# Minibinder variants against an exosome subunit

Target, an exosome subunit: MTFALQRQSMGILHVHAAATAHELQDIDLVTQALEWLTETEWNVDMTTSYHGPRVAMLSTQIKKNKQIESFVEKLKPHHDTILSELDARLDEDNVIHLRLNLESVIGQKVELISSTDSYPVIKIRIKLAVYPGQEVKSIAAEIFG

Starting binder: QSFFQRLVKKYREDEKFRKSLAQAVRRNPKFREKFRRFVEENRGKFSPEEREPLEKMLREVFA

Predicted structure:
Amino acid sequence: MTFALQRQSMGILHVHAAATAHELQDIDLVTQALEWLTETEWNVDMTTSYHGPRVAMLSTQIKKNKQIESFVEKLKPHHDTILSELDARLDEDNVIHLRLNLESVIGQKVELISSTDSYPVIKIRIKLAVYPGQEVKSIAAEIFG
Amino acid sequence: QSFFQRLVKKYREDEKFRKSLAQAVRRNPKFREKFRRFVEENRGKFSPEEREPLEKMLREVFA
């Protein structure tokens, strides 16, 4: 058994998540929902869009093995979809890109978005741990298979 | 249309979301209190003619 594989939860180095919240009254509820989703604290950066209302830029990184495993389990209804669409979602840097419905997460429902028209969204970047001699698609199949 | 108005609409139109939200409120006292406060701060965004779907959601979720 290789020592390196045991340090990486399910072949994942980290998960980055980002979202935008448009209304200040919604920030506490949205942040609580996001903390449920990732089990991490989220960074909140308040900004003003050039011609629109104020927005909160929200982000976090999931690095702990237990939190990564919990996050992958929350994606379980979508594992088959992620695998079937892997060529479109996996980039050259071994990052899988997903978009989740932010409104659904308020009610603790994880819904994968397939349309570019869907907002507000949570943008997910799953960085895979791929070492020399490993195939990235095999790693993904072990995570979501 | 505000975030709160879209949330009430999703509750009305999506059975799985409706069940999931109600269960989250039932099982998590901290979330329940934050959701109650959020509702109180935003219920004025519904005119009297628009409030029936909101009131129905509140009765079901906070039952």

All structures here were predicted, and each binding outcome was computed from the modelled interface rather than measured.

## 1. Positions 24 and 30

Glutamine in place of Ala24 and tyrosine in place of Lys30 were expected to hurt greatly compared with the starting binder, the initial reference. Ala24 had rested against target Gln108, while Lys30 had only grazed target Gln32. The design could not be placed reliably on the target, perhaps because one of the larger side chains crowded the interface.

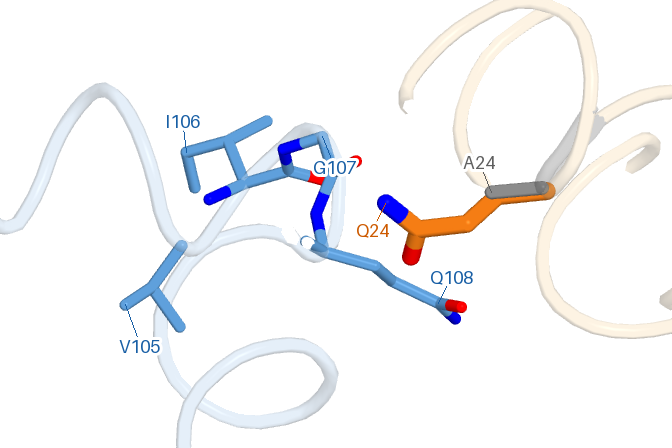
Glutamine (orange) in place of Ala24 (gray), overlaid on the reference pose, with target residues Val105 to Gln108 (blue). These views use one predicted model apiece and draw its polar contacts as dashes; only those that persist from model to model count as bonds in the text.

## 2. Positions 4 and 16

With leucine in place of Phe4 and glutamate in place of Lys16, the predicted effect was positive, and this design became the reference. Position 4 had no steady target contact either way. Both residues at 16 lay against target Lys109, so replacing a like charge with an opposite one plausibly helped, although neither change was tested alone.

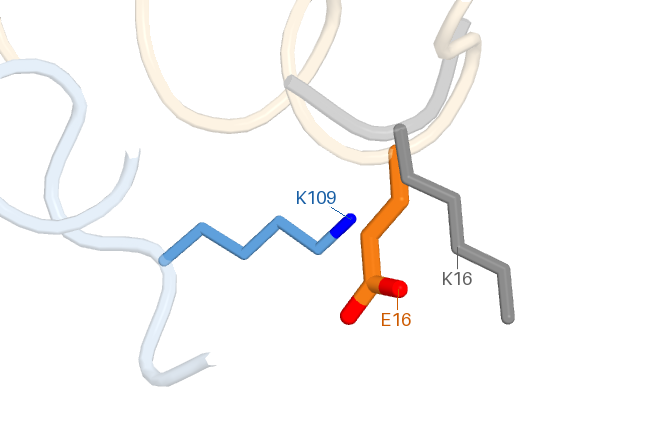
Glutamate in place of Lys16, beside target Lys109.

## 3. Positions 20 and 52

Arginine in place of both Ser20 and Glu52 had a roughly neutral predicted effect, and the reference stayed. Ser20 had hydrogen-bonded to the target backbone at Gly107; Arg20 bonded at Gln108 instead and touched target Lys109, possibly an even trade. Position 52, on the binder's fourth helix, made no consistent target contact.

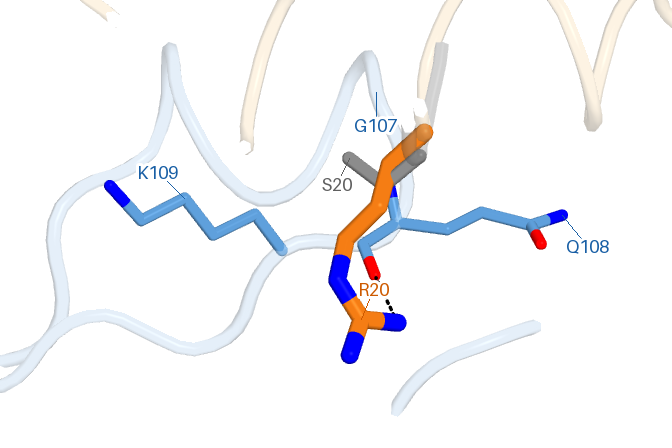
Arginine in place of Ser20, with target Gly107, Gln108 and Lys109.

## 4. Position 38

Leucine in place of Phe38 was expected to hurt badly. From the binder's third helix, the ring had covered target Asp26 and Leu29. Leucine reached only Leu29, and binder Phe35 lost its own contact with that residue, suggesting that the large ring helped seat this helix.

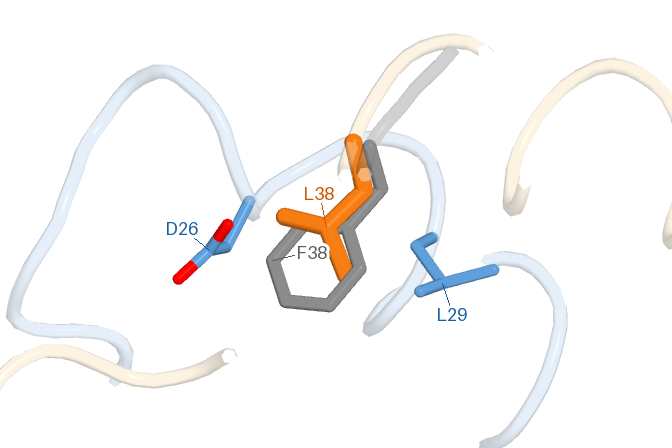
Leucine in place of Phe38, with target Asp26 and Leu29.

## 5. Positions 20 and 30

For alanine in place of Ser20 and arginine in place of Lys30, the predicted effect was strongly negative. No dependable bound arrangement emerged. Alanine lacked the hydroxyl for bonding to target Gly107, but design 3 had tolerated losing that bond, and Lys30 had scarcely reached target Gln32. The contacts did not explain so large a drop.

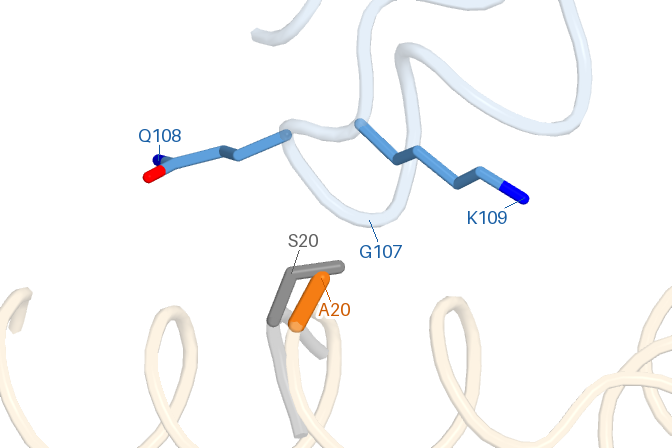
Alanine in place of Ser20, near target Gly107, Gln108 and Lys109.

## 6. Positions 7 and 14

Arginine in place of Leu7, with threonine in place of Asp14, was expected to hurt severely. Leu7 had nestled against target Glu103 and Ile106, and Asp14, in a binder loop, had formed a salt bridge with target Lys109. The new pose was uncertain; either disrupted hydrophobic packing or the missing acid could have been responsible.

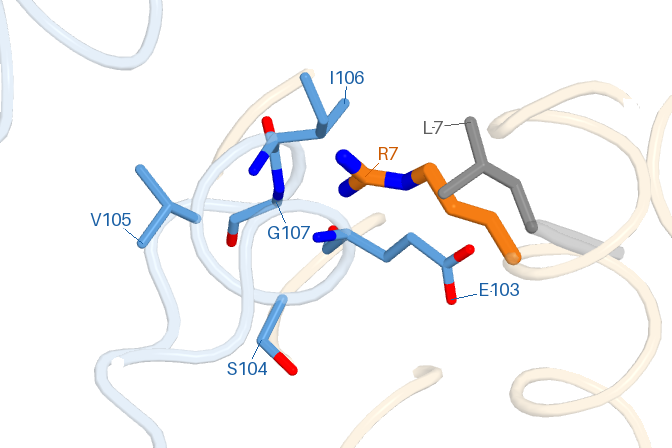
Arginine in place of Leu7, overlaid on the reference pose near target Glu103 and Ile106.

## 7. Positions 17 and 30

Putting arginine in place of both Phe17 and Lys30 had a large negative predicted effect. Phe17 had lain across target Ser104 and Gly107, small residues likely to suit a flat ring better than a long, charged chain. The design had no reliable pose, but it shared Arg30 with design 5, so position 17 could not take sole blame.

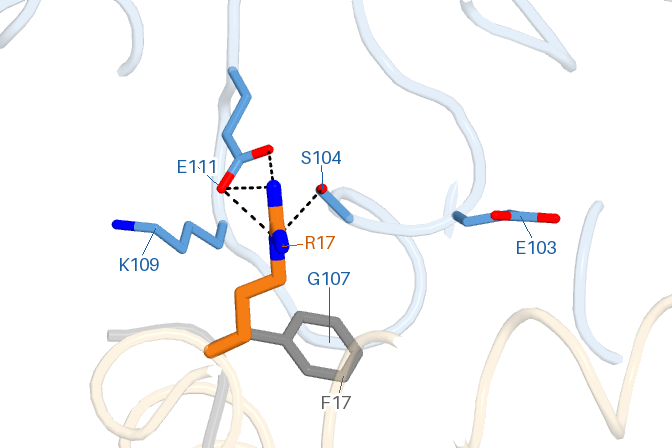
Arginine in place of Phe17, near target Ser104, Gly107 and Lys109.

## 8. Positions 7 and 28

Arginine in place of Leu7, now with histidine in place of Asn28, was expected to hurt greatly. The binder's placement was again unresolved. Its loop residue Asn28 had merely brushed target Gln32, so the likelier cause, shared with design 6, was a charge introduced beside the target's hydrophobic Ile106.

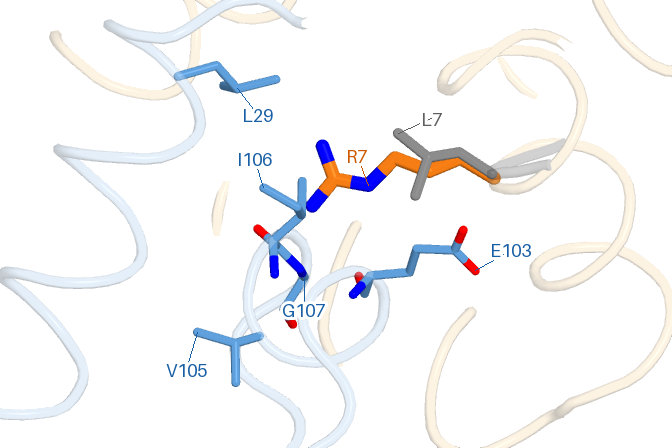
Arginine in place of Leu7, overlaid on the reference pose near target Leu29, Glu103 and Ile106.

## 9. Positions 10 and 38

The predicted effect of leucine in place of Lys10 and isoleucine in place of Phe38 was strongly negative. Lys10 had made a hydrogen bond to target Ser104 and a salt bridge to target Glu111; leucine could make neither and touched only target Glu103. Ile38 kept target Leu29 but traded Asp26 for Asp28. Both changes may have contributed.

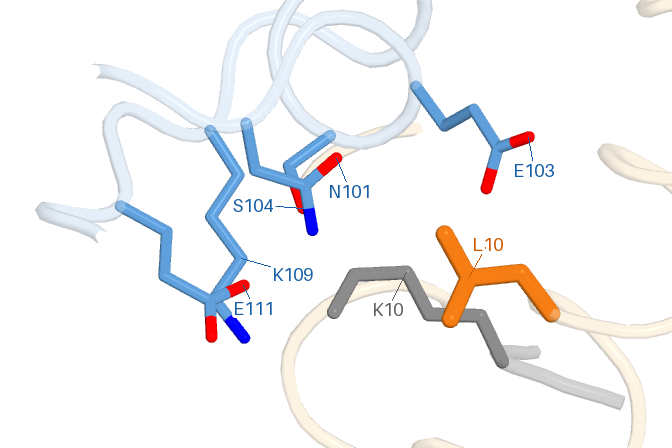
Leucine in place of Lys10, with target Glu103, Ser104 and Glu111.

## 10. Position 6

Phenylalanine in place of Arg6 was expected to hurt considerably. The ring still lay against target Glu103 but could not replace arginine's salt bridge to it, and binder Ser20 lost its bond to target Gly107. This acidic spot appeared to prefer a positive partner.

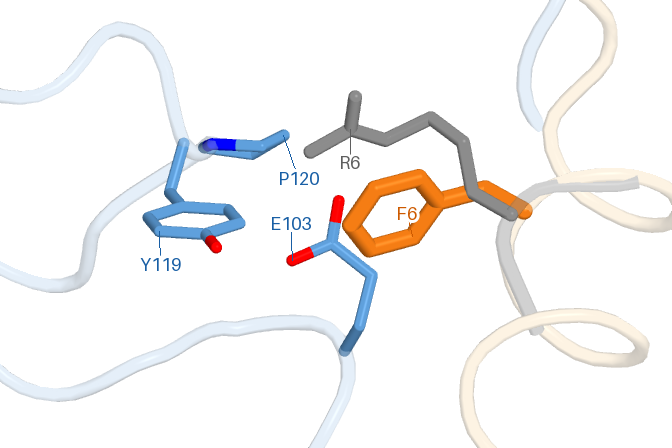
Phenylalanine in place of Arg6, with target Glu103, Tyr119 and Pro120.

## 11. Position 17

With methionine in place of Phe17, the predicted effect was negative. Methionine retained contact with target Ser104 and Gly107, but binder Lys10 lost its hydrogen bond to Ser104, and binder Phe38 left target Asp26. The rigid ring may have held the surrounding interface in place better than a flexible chain.

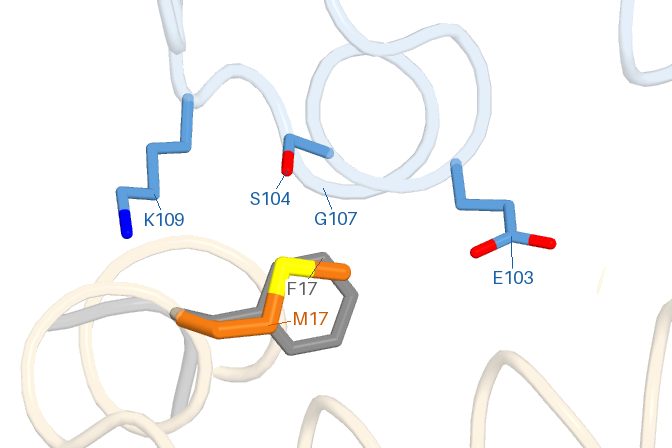
Methionine in place of Phe17, with target Ser104, Gly107 and Lys109.

## 12. Position 3

Tyrosine in place of Phe3 was expected to hurt. On the target, Phe3 had contacted Val30, Glu103 and Ile106, whereas tyrosine met Asp26, Val30 and Pro120. Binder Phe31 also lost target Leu29. The added hydroxyl probably fitted poorly in this partly hydrophobic site and displaced the ring.

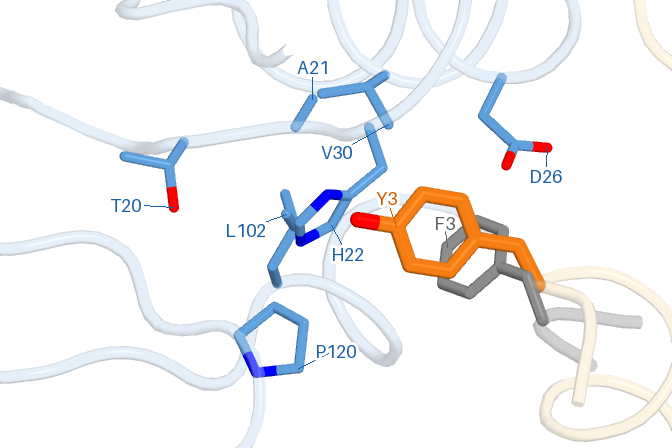
Tyrosine in place of Phe3, with target Asp26, Val30 and Pro120.

## 13. Positions 10 and 38

Together, tyrosine in place of Lys10 and histidine in place of Phe38 had a sharply negative predicted effect. No trustworthy pose was obtained. The design removed the charge paired with target Glu111 and put a smaller, more polar ring where Phe38 had covered target Leu29; either could have mattered.

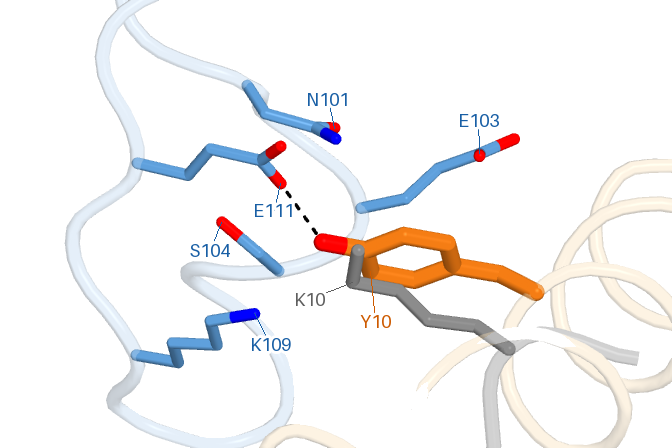
Tyrosine in place of Lys10, near target Ser104, Lys109 and Glu111.

## 14. Position 20

Methionine in place of Ser20 was expected to hurt. It leaned on target Gln108 and Lys109 but gave up serine's hydrogen bond to target Gly107, and the backbone bond between that glycine and binder Leu21 also disappeared. Arginine had been tolerated here, so hydrogen bonding seemed more important than size.

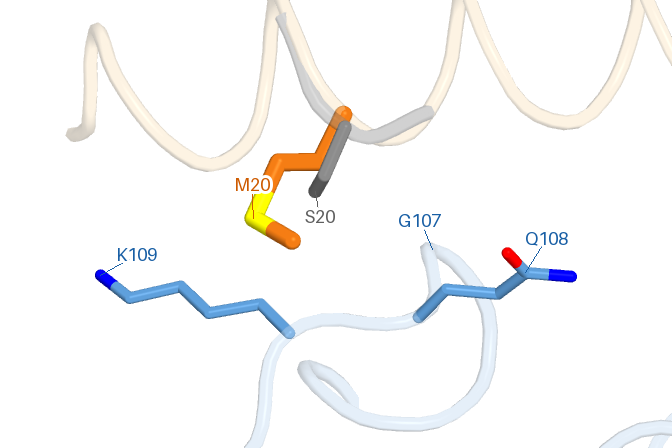
Methionine in place of Ser20, with target Gly107, Gln108 and Lys109.

## 15. Position 3

Leucine in place of Phe3 was expected to help greatly, and this design became the reference. Leu3 sat against target Asp26 and Ile106, giving up Val30 and Glu103. Binder Leu7 lost target Ile106, and binder Phe38 lost target Asp26. A smaller nonpolar side chain may have fitted more comfortably, though the contacts alone did not explain the gain.

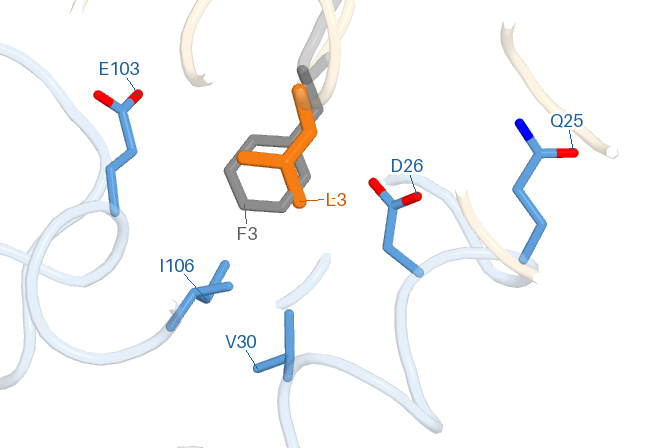
Leucine in place of Phe3, with target Asp26, Val30, Glu103 and Ile106.

## 16. Position 11

For phenylalanine in place of Tyr11, the predicted effect was negative. Neither residue steadily touched the target, and contacts gained elsewhere, including binder Leu7 with target Ile106, offered no explanation. The hydroxyl may have supported the binder's own fold.

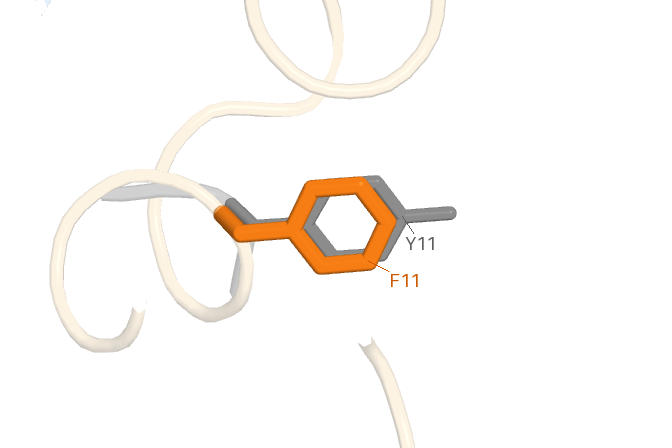
Phenylalanine in place of Tyr11, with no target residue close enough to show.

## 17. Positions 31 and 63

Leucine in place of Phe31 and glycine in place of Ala63 were expected to help, and both were kept. Phe31 had pressed against target Leu29 and Gln32, which leucine only skimmed; position 63 had no steady target contact. Binder Leu7, Ser20 and Lys30 gained contacts with target Ile106, Gln108 and Gln32 respectively, while binder Phe17 lost target Lys109 and binder Leu21 its backbone bond to target Gly107. The binder may have resettled, but neither change could be credited separately.

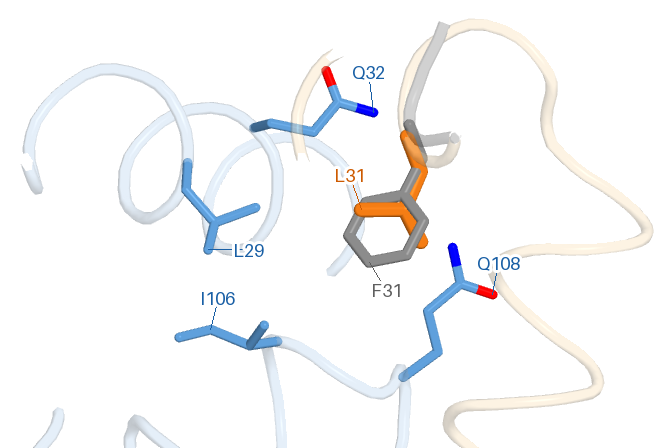
Leucine in place of Phe31, with target Leu29, Gln32, Ile106 and Gln108.

## Resulting binder

Design 17 ranked best, with predicted binding far better than the start. It carried Leu3, Leu4, Glu16, Leu31 and Gly63.

Final sequence: QSLLQRLVKKYREDEEFRKSLAQAVRRNPKLREKFRRFVEENRGKFSPEEREPLEKMLREVFG

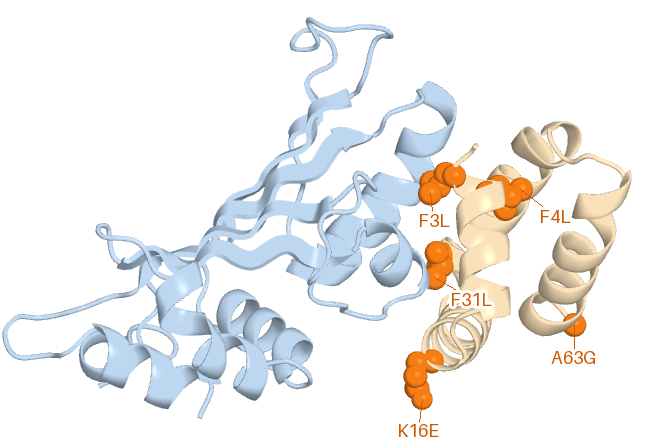
The final complex, with the target pale blue, the binder pale orange and side chains that differ from the start as orange spheres.

## What the predictions favored

The predictions favored nonpolar binder side chains of particular sizes: leucine at 3 and probably 7 against target Ile106, phenylalanine at 17 over target Ser104 and Gly107, and phenylalanine at 38 over target Asp26 and Leu29.

Around these, they appeared to favor complementary charges, with binder Arg6 near target Glu103, binder Lys10 paired with target Glu111, and acids at 14 and 16 beside target Lys109. Only position 6 was tested alone among these. Position 20 suited a hydrogen-bond donor for the target backbone at Gly107 or Gln108.

The clearest things to avoid were aromatic rings at 3, phenylalanine at 6 or 11, methionine at 17 or 20, and leucine at 38. Arginine at 7 or 17 and replacements at 24 or 30 also fared poorly, though only ever tested alongside another change.